# Mutating a minibinder against a bacterial general stress protein

A cysteine in a loop, flanked by a threonine and a proline, marks this site on a bacterial general stress protein. The binder is a helical miniprotein of 69 residues. All structures and outcomes here are computed, and none is measured.

Target sequence: MTQLRKLQSISDFDQFVSEHPTFVICKHSTTCPISSAGFSAYTKYADETAVPTAYLLIQEARTLSNHIAEHYNVRHESPQVLYIQDGRAVWTTSHYDITSDALHTHVG

Starting binder: NEEEAIELLQRLRGPEPDEEEREIFIRLLRAFREALENGSEEDYEDAASELRHFLKRMRERRAARAAAQ

Predicted complex (target, then binder):
């Protein structure tokens, strides 16, 4: 019964990270149909997983999006999903590769 | 412009584009145009990358259909 958490600021992100050493986060573009398809798959996965899940809207949270890229040393993509374990990005995917099957395979 | 975009998509896919693919392409072009006119450089770069990935996907699907024939 995972609740998908919307993050808007670096402070929101810091709080989420302090609560969850392992989680998934999705960078979603509200103006892009490709991101919409990926986000639909991501929200379906979020309903099925016990792993904490969060998302941000890139156009609304550009500062946070850039912070995440710098913090985890992962090149920014739009859309993008990052699987974080203990402060490290252990798997990432983007664009058309964001699928429910990929999330189940790599995150569980 | 919309007419030129539809012609390009038709050339990539053959004589009649999928209605879903056509709608996705038009929305991507609209988003790109809005980012160019009203967005930041980062918004523009993201929109351009999204459009490029769509076009690459369409080229791959055309090649796959040709190989299956």
């Amino acid at each position: 019964m995972t609740q998908l958490r919307k993050l808007q600021s670096i402070s929101d992100f810091d709080q989420f990270v302090s609560e969850h050493p392992t989680f998934v986060i999705c960078k979603h573009s509200t103006t892009c149909p490709i991101s919409s398809a990926g986000f639909s798959a991501y929200t379906k996965y979020a309903d099925e997983t016990a792993v904490p899940t969060a998302y941000l809207l890139i156009q609304e949270a550009r500062t946070l999006s850039n912070h995440i890229a710098e913090h985890y040393n992962v090149r920014h993509e739009s859309p993008q999903v990052l699987y974080i374990q203990d402060g490290r990005a252990v798997w990432t995917t983007s664009h058309y590769d964001i699928t429910s099957d990929a999330l189940h395979t790599h995150v569980g | 412009n919309e007419e030129e975009a539809i012609e390009l998509l038709q050339r990539l896919r053959g004589p009649e584009p999928d209605e879903e693919e056509r709608e996705i392409f038009i929305r991507l072009l609209r988003a790109f145009r809005e980012a160019l006119e009203n967005g930041s450089e980062e918004d523009y770069e993201d929109a351009a990358s999204e459009l490029r990935h769509f076009l690459k996907r369409m080229r791959e699907r055309r090649a796959a259909r040709a190989a299956a024939q």

The binder's helix 2 rests against target P33, while helix 3 runs past target R62, S78, H95 and Y96. Each round mutates the reference, meaning the best binder so far.

## Round 1: D to A at position 43, F to A at 54

On helix 3, D43 forms a salt bridge with target R62, and F54 grazes target I34 and Y96. Can alanines stand in?

Result: The pair is predicted to be harmful. The model finds no reliable binding position, perhaps because a charge pair and a bulky side chain both disappear.

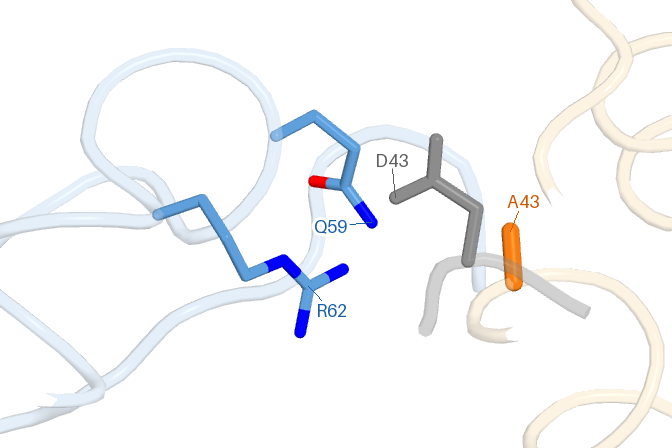
D to A at position 43, overlaid on the reference pose near target Q59 and R62, with the old side chain gray, the new orange and the target blue. Only one of the repeated predictions is pictured each time, with dashes for its possible hydrogen bonds; only those that persist from model to model count as bonds in the text.

## Round 2: R to I at position 33, S to R at 49, R to L at 57, R to M at 62

Binder R33 and R62 make no lasting target contact, S49 brushes target H95, and R57 lies against target Y96. What does redistributing the arginines do?

Result: The predicted effect is negative. The binder's placement becomes uncertain, leaving no contacts to explain why.

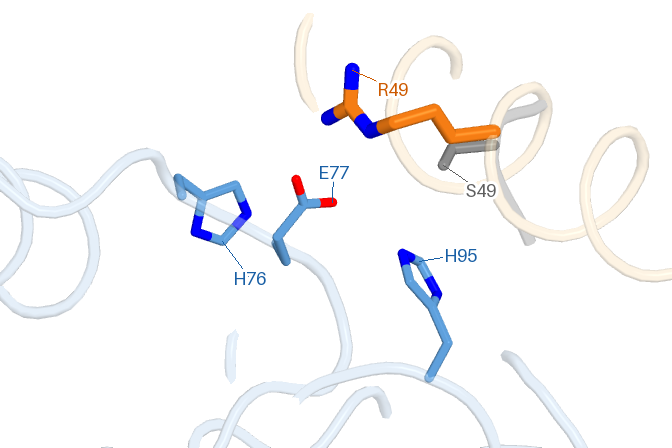
S to R at position 49, near target H76, E77 and H95.

## Round 3: E to L at position 16, E to D at 42, R to H at 57, E to R at 60

E42 pairs with target R62 and hydrogen-bonds to target N66, while R57 meets target Y96. E60 and the loop residue E16 lack steady partners. Do these swaps matter?

Result: They are predicted to be harmless, and the reference stays. D42 loses the salt bridge but keeps the hydrogen bond, and H57 still meets Y96. R60 grazes target D97, and binder H53 gains a hydrogen bond to target H95, so gains may offset the loss.

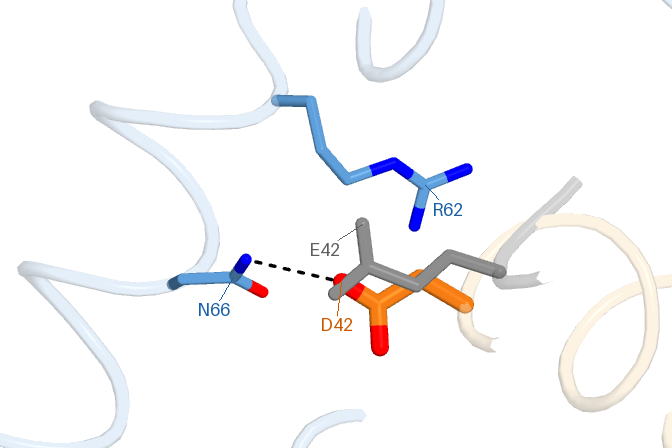
E to D at position 42, beside target R62 and N66.

## Round 4: R to I at position 27, D to W at 46

R27 rests on target P33. D46 forms a salt bridge with target R62, hydrogen-bonds to target H76 and touches target S78. Will hydrophobic side chains serve?

Result: The calculation disfavors them and yields no dependable complex. Tryptophan plausibly fits poorly where a small acid serves several polar partners, though neither mutation is tested alone.

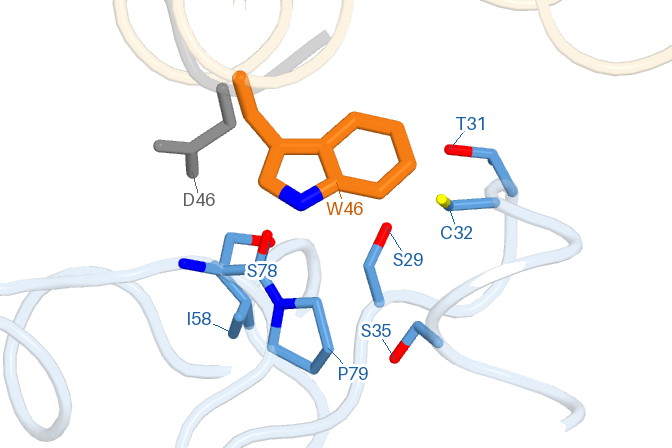
D to W at position 46, overlaid on the reference pose near target I58, S78 and P79.

## Round 5: R to L at positions 27 and 57, E to H at 50, H to F at 53

R27, H53 and R57 lie against target P33, H95 and Y96, respectively. E50 touches target C32 and hydrogen-bonds to target S78. How does a less charged face fare?

Result: By the model, it is less likely to bind. With no trustworthy structure, the cause cannot be traced to one mutation.

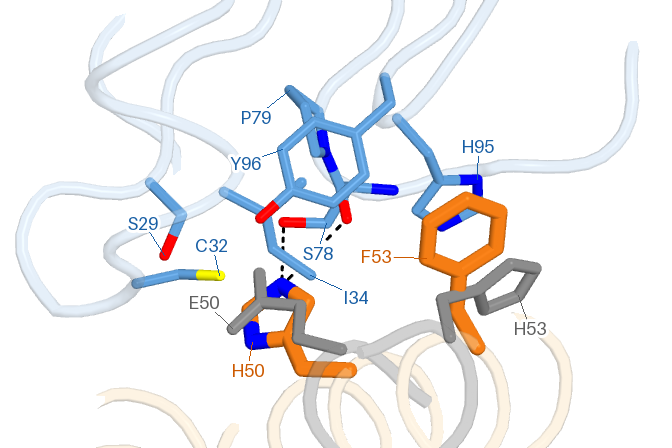
E to H at position 50 and H to F at 53, near target C32, S78 and H95.

## Round 6: D to Q at position 46, S to Y at 49, F to M at 54, R to L at 57

D46 links target R62, H76 and S78, S49 and F54 make glancing contacts, and R57 meets target Y96. What follows from resurfacing helix 3?

Result: The set is disfavored by the calculation, with no settled docking. Losing the charge at position 46 may contribute.

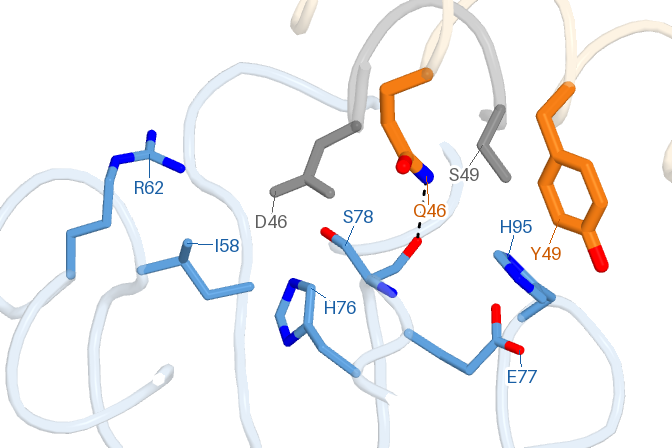
D to Q at position 46 and S to Y at 49, near target R62, H76 and H95.

## Round 7: A to P at position 31, R to H at 57

A31, on helix 2, just reaches target T31, and R57 leans on target Y96. Do rings make a difference?

Result: The predicted effect is neutral, and neither mutation is kept. P31 sits against T31 and H57 against Y96, apparently adding little overall.

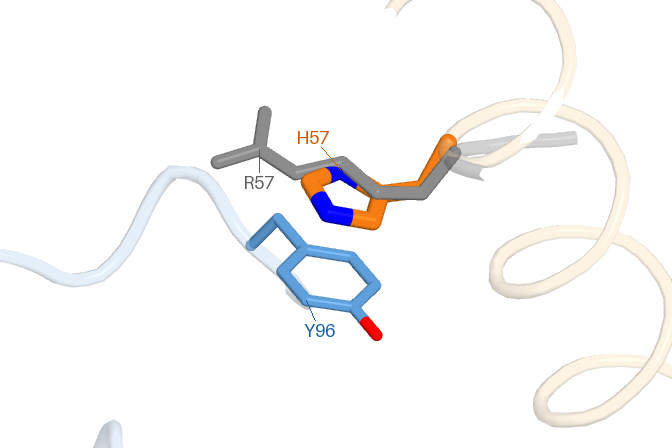
R to H at position 57, beside target Y96.

## Round 8: A to E at position 31, E to H at 50

A31 skims target T31, while E50 contacts target C32 and S78. What happens when both change around the cysteine?

Result: The modelled interface improves greatly, and this becomes the reference. E31 hydrogen-bonds to T31 and lies against it and C32. H50 nestles against C32 and S78, hydrogen-bonding to the serine's backbone and side chain. Glutamate's reach and histidine's polar ring probably suit these loops, but their contributions cannot be separated.

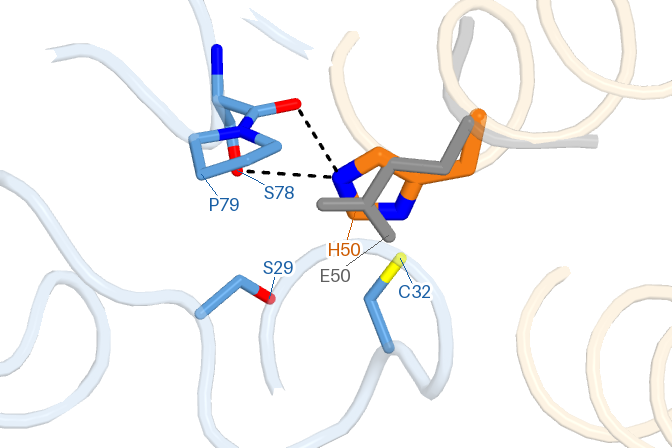
E to H at position 50, among target S29, C32, S78 and P79.

## Round 9: F to L at position 54, E to R at 60

F54 lightly touches target I34 and Y96, and E60 has no regular partner. How much do such peripheral residues count?

Result: The predicted effect is strongly negative. L54 grazes only Y96, and R60 stays unengaged. Binder I24 loses its packing with target P33, as does H50 with target S78, suggesting a shifted fit.

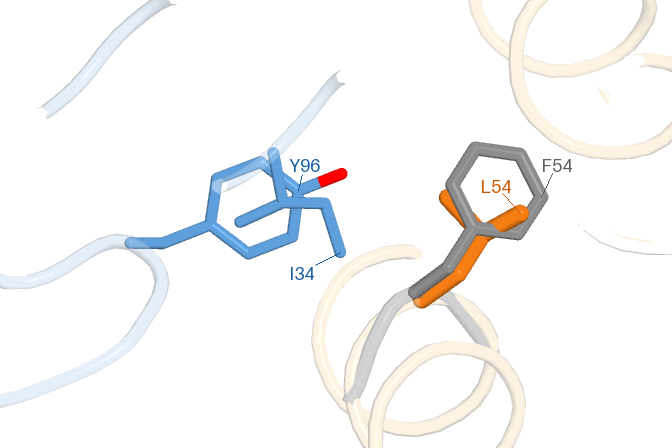
F to L at position 54, near target I34 and Y96.

## Round 10: F to L at position 54, R to H at 57

F54 skims target I34 and Y96, and R57 rests on that tyrosine. How does leucine fare in different company?

Result: This pair is predicted to be harmless, though it is not adopted. Both new residues lie against Y96, while binder I24 again loosens from target P33. Leucine alone therefore seems insufficient to explain round 9.

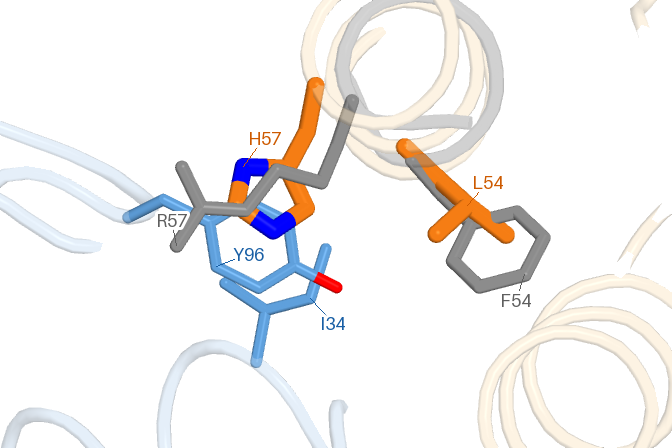
F to L at position 54 and R to H at 57, near target I34 and Y96.

## Round 11: L to V at position 28, D to E at 43, H to T at 50, R to Y at 57

L28 touches target P33, D43 pairs with target R62, H50 engages target C32 and S78, and R57 meets target Y96. Can differently sized residues fill these roles?

Result: The variant is far less likely to bind, by the model, which cannot place it reliably. Threonine may be too short to replace H50, among other possible causes.

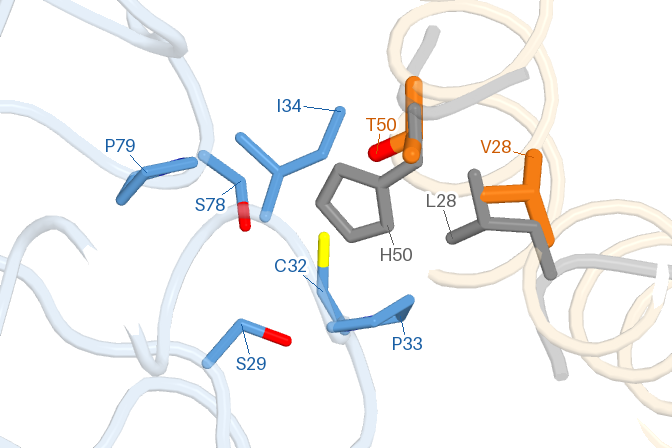
H to T at position 50 and L to V at 28, near target C32, P33 and S78.

## Round 12: L to M at position 9, P to L at 15, F to L at 54, R to H at 57

L9 and P15, on helix 1, have no steady target contact, while F54 and R57 adjoin target Y96. Does extending round 10 change anything?

Result: The combination is predicted to be helpful and becomes the reference. L54 and H57 keep their predecessors' contacts, and binder L28 gains packing with target C32. Comparison with round 10 points to the helix 1 pair, perhaps acting through the fold, since neither engages the target.

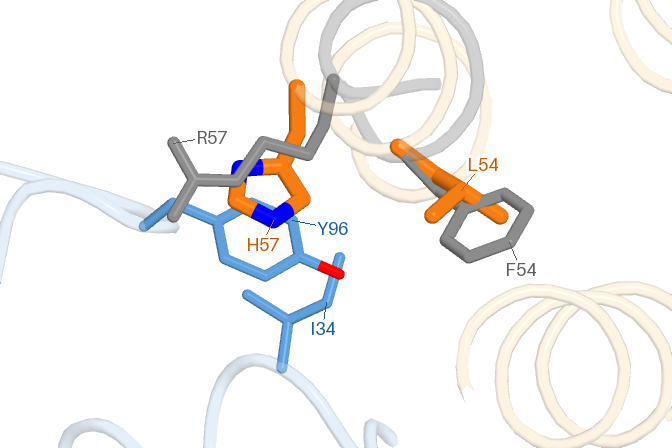
F to L at position 54 and R to H at 57, beside target I34 and Y96.

## Round 13: S to D at position 40, E to D at 42, H to S at 50, L to F at 54

The loop residue S40 has no steady partner. E42 holds target R62 and N66, H50 holds target C32 and S78, and L54 brushes target I34 and Y96. Is this exchange worthwhile?

Result: The modelled interface deteriorates sharply. F54 rests on Y96, but D42 keeps only its packing with R62, S50 makes only faint contacts, and binder L28 loosens from C32. Lost polar bonds are a likely cause.

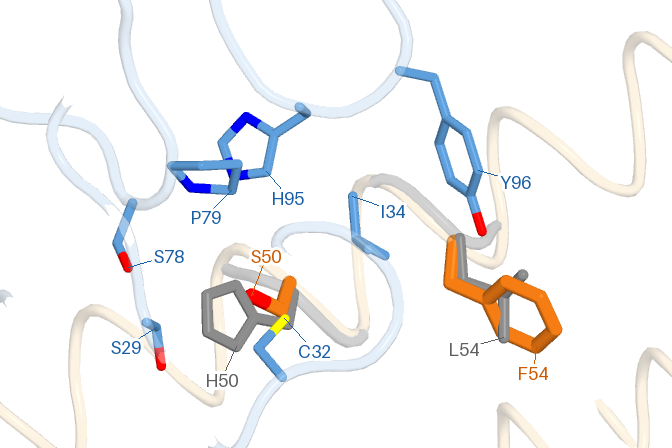
H to S at position 50 and L to F at 54, near target C32, S78 and Y96.

## Round 14: I to L at position 24, D to H at 43, D to L at 46, L to Y at 54

I24 touches target P33, both aspartates pair with target R62, and L54 skims target I34 and Y96. Are they replaceable?

Result: The calculation strongly disfavors this set and gives no convincing arrangement. Removing both acids beside R62 is a plausible reason.

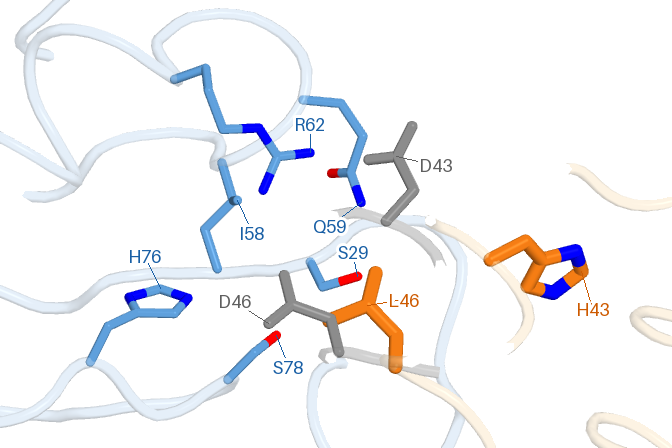
D to L at position 46 and D to H at 43, near target R62, H76 and S78.

## Round 15: S to Q at position 49, H to A at 53

S49 just reaches target E77 and H95. H53 lies against that histidine and hydrogen-bonds to it. What comes of lengthening one and shortening the other?

Result: The predicted effect is positive, giving a new reference. Q49 hydrogen-bonds to H95 and the backbone of target H76 and S78, and rests on E77. A53 still touches H95, although binder L28 loosens from target C32. Glutamine's far-reaching amide may outweigh the losses.

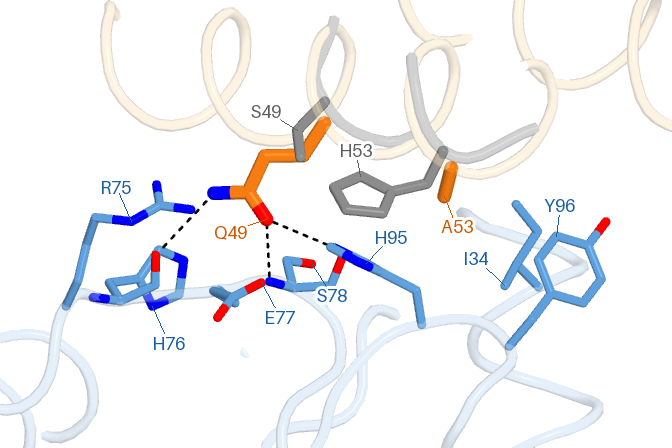
S to Q at position 49 and H to A at 53, near target H76, E77, S78 and H95.

## Round 16: I to Y at position 24, E to L at 31

I24 now only grazes target P33, I34 and Y96, while E31 hydrogen-bonds to target T31. Do tyrosine and leucine suit helix 2?

Result: They are predicted to be very harmful, and no clear binding mode emerges. Crowding by tyrosine or the missing hydrogen bond could be responsible.

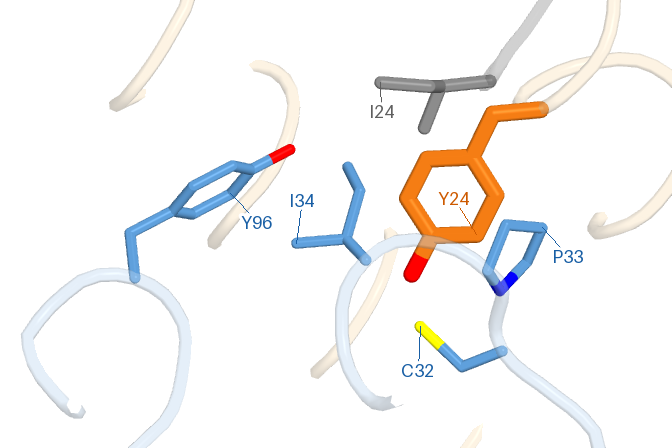
I to Y at position 24, near target P33, I34 and Y96.

## Round 17: H to E at position 50, A to Y at 53

H50 engages target C32 and S78, and A53 touches target H95. How does the original glutamate fare beside a tyrosine?

Result: Binding is much less likely, by the model, and the geometry is unresolved. Losing histidine's fit may matter, as may the added bulk.

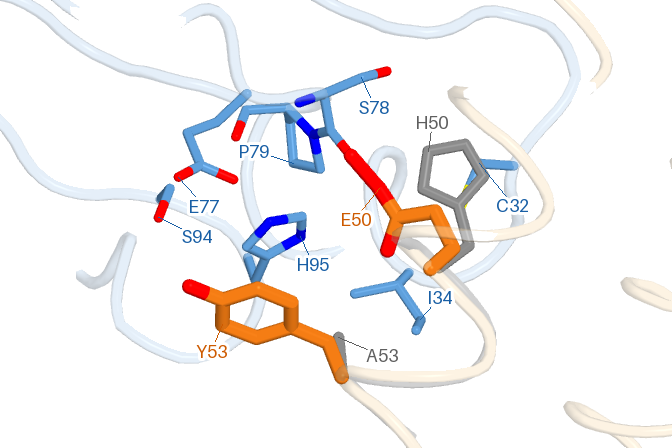
H to E at position 50 and A to Y at 53, near target C32, S78 and H95.

## Round 18: A to Q at position 5, Q to R at 49, H to E at 50, A to H at 53

A5, on helix 1, lacks a target partner. Q49 and H50 bond to the target backbone around S78, and A53 meets target H95. Can other polar residues substitute?

Result: The predicted effect is strongly negative. No reliable complex is found, possibly because the backbone hydrogen bonds are disrupted.

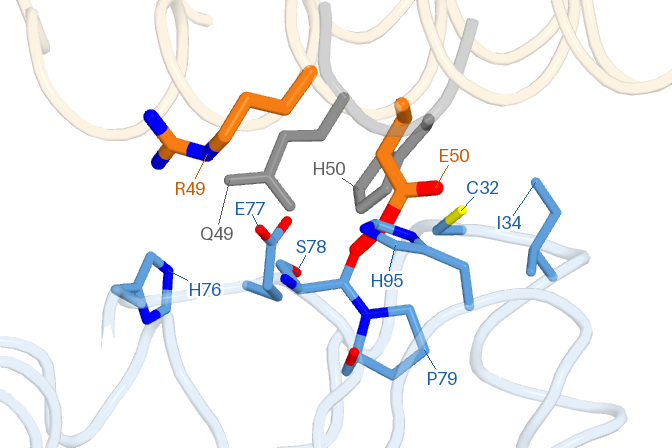
H to E at position 50 and Q to R at 49, near target H76, E77 and S78.

## Round 19: E to L at position 31, E to Q at 42

E31 hydrogen-bonds to target T31, and E42 engages target R62 and N66. Are their charges needed?

Result: The pair is heavily disfavored by the calculation. L31 touches T31 and target C32 without a hydrogen bond, and Q42 keeps its contacts except the salt bridge. Binder H50 loses packing and a hydrogen bond with target S78, while binder R52 approaches the similarly charged target R75. These costs probably add up.

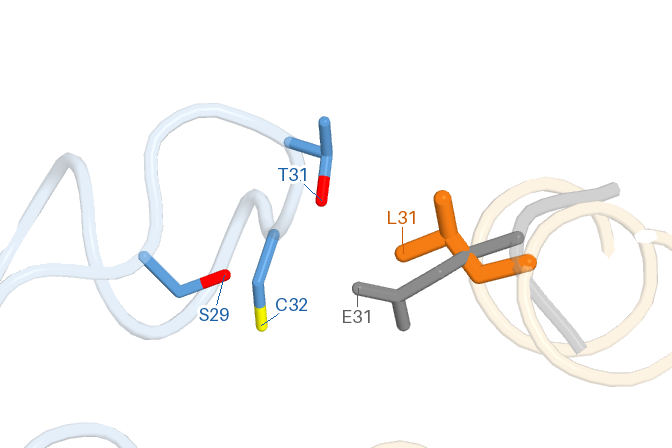
E to L at position 31, near target S29, T31 and C32.

## What this target wants from a binder

The best design carries the mutations of rounds 8, 12 and 15, and the calculation strongly favors it over the start, with a confidently modelled interface.

Final binder: NEEEAIELMQRLRGLEPDEEEREIFIRLLREFREALENGSEEDYEDAAQHLRALLKHMRERRAARAAAQ

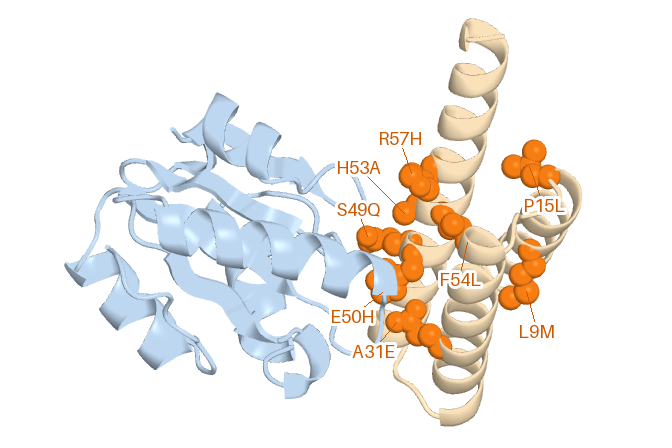
The final complex, with the target pale blue, the binder pale orange and the mutated side chains as orange spheres.

The predictions favor a polar center, with histidine at binder position 50 against target C32 and S78, and glutamine at 49 reaching the target backbone. They favor acids at 42, 43 and 46 around target R62, and glutamate at 31 for target T31. At the edges, binder R27 and L28 cover target P33, a small alanine at 53 suffices against target H95, and histidine or arginine at 57 meets target Y96.

The predictions disfavor variants that replace H50, strip the charge from 43 or 46, or put leucine at 31. Because every round combines mutations, these preferences for single positions remain inferences.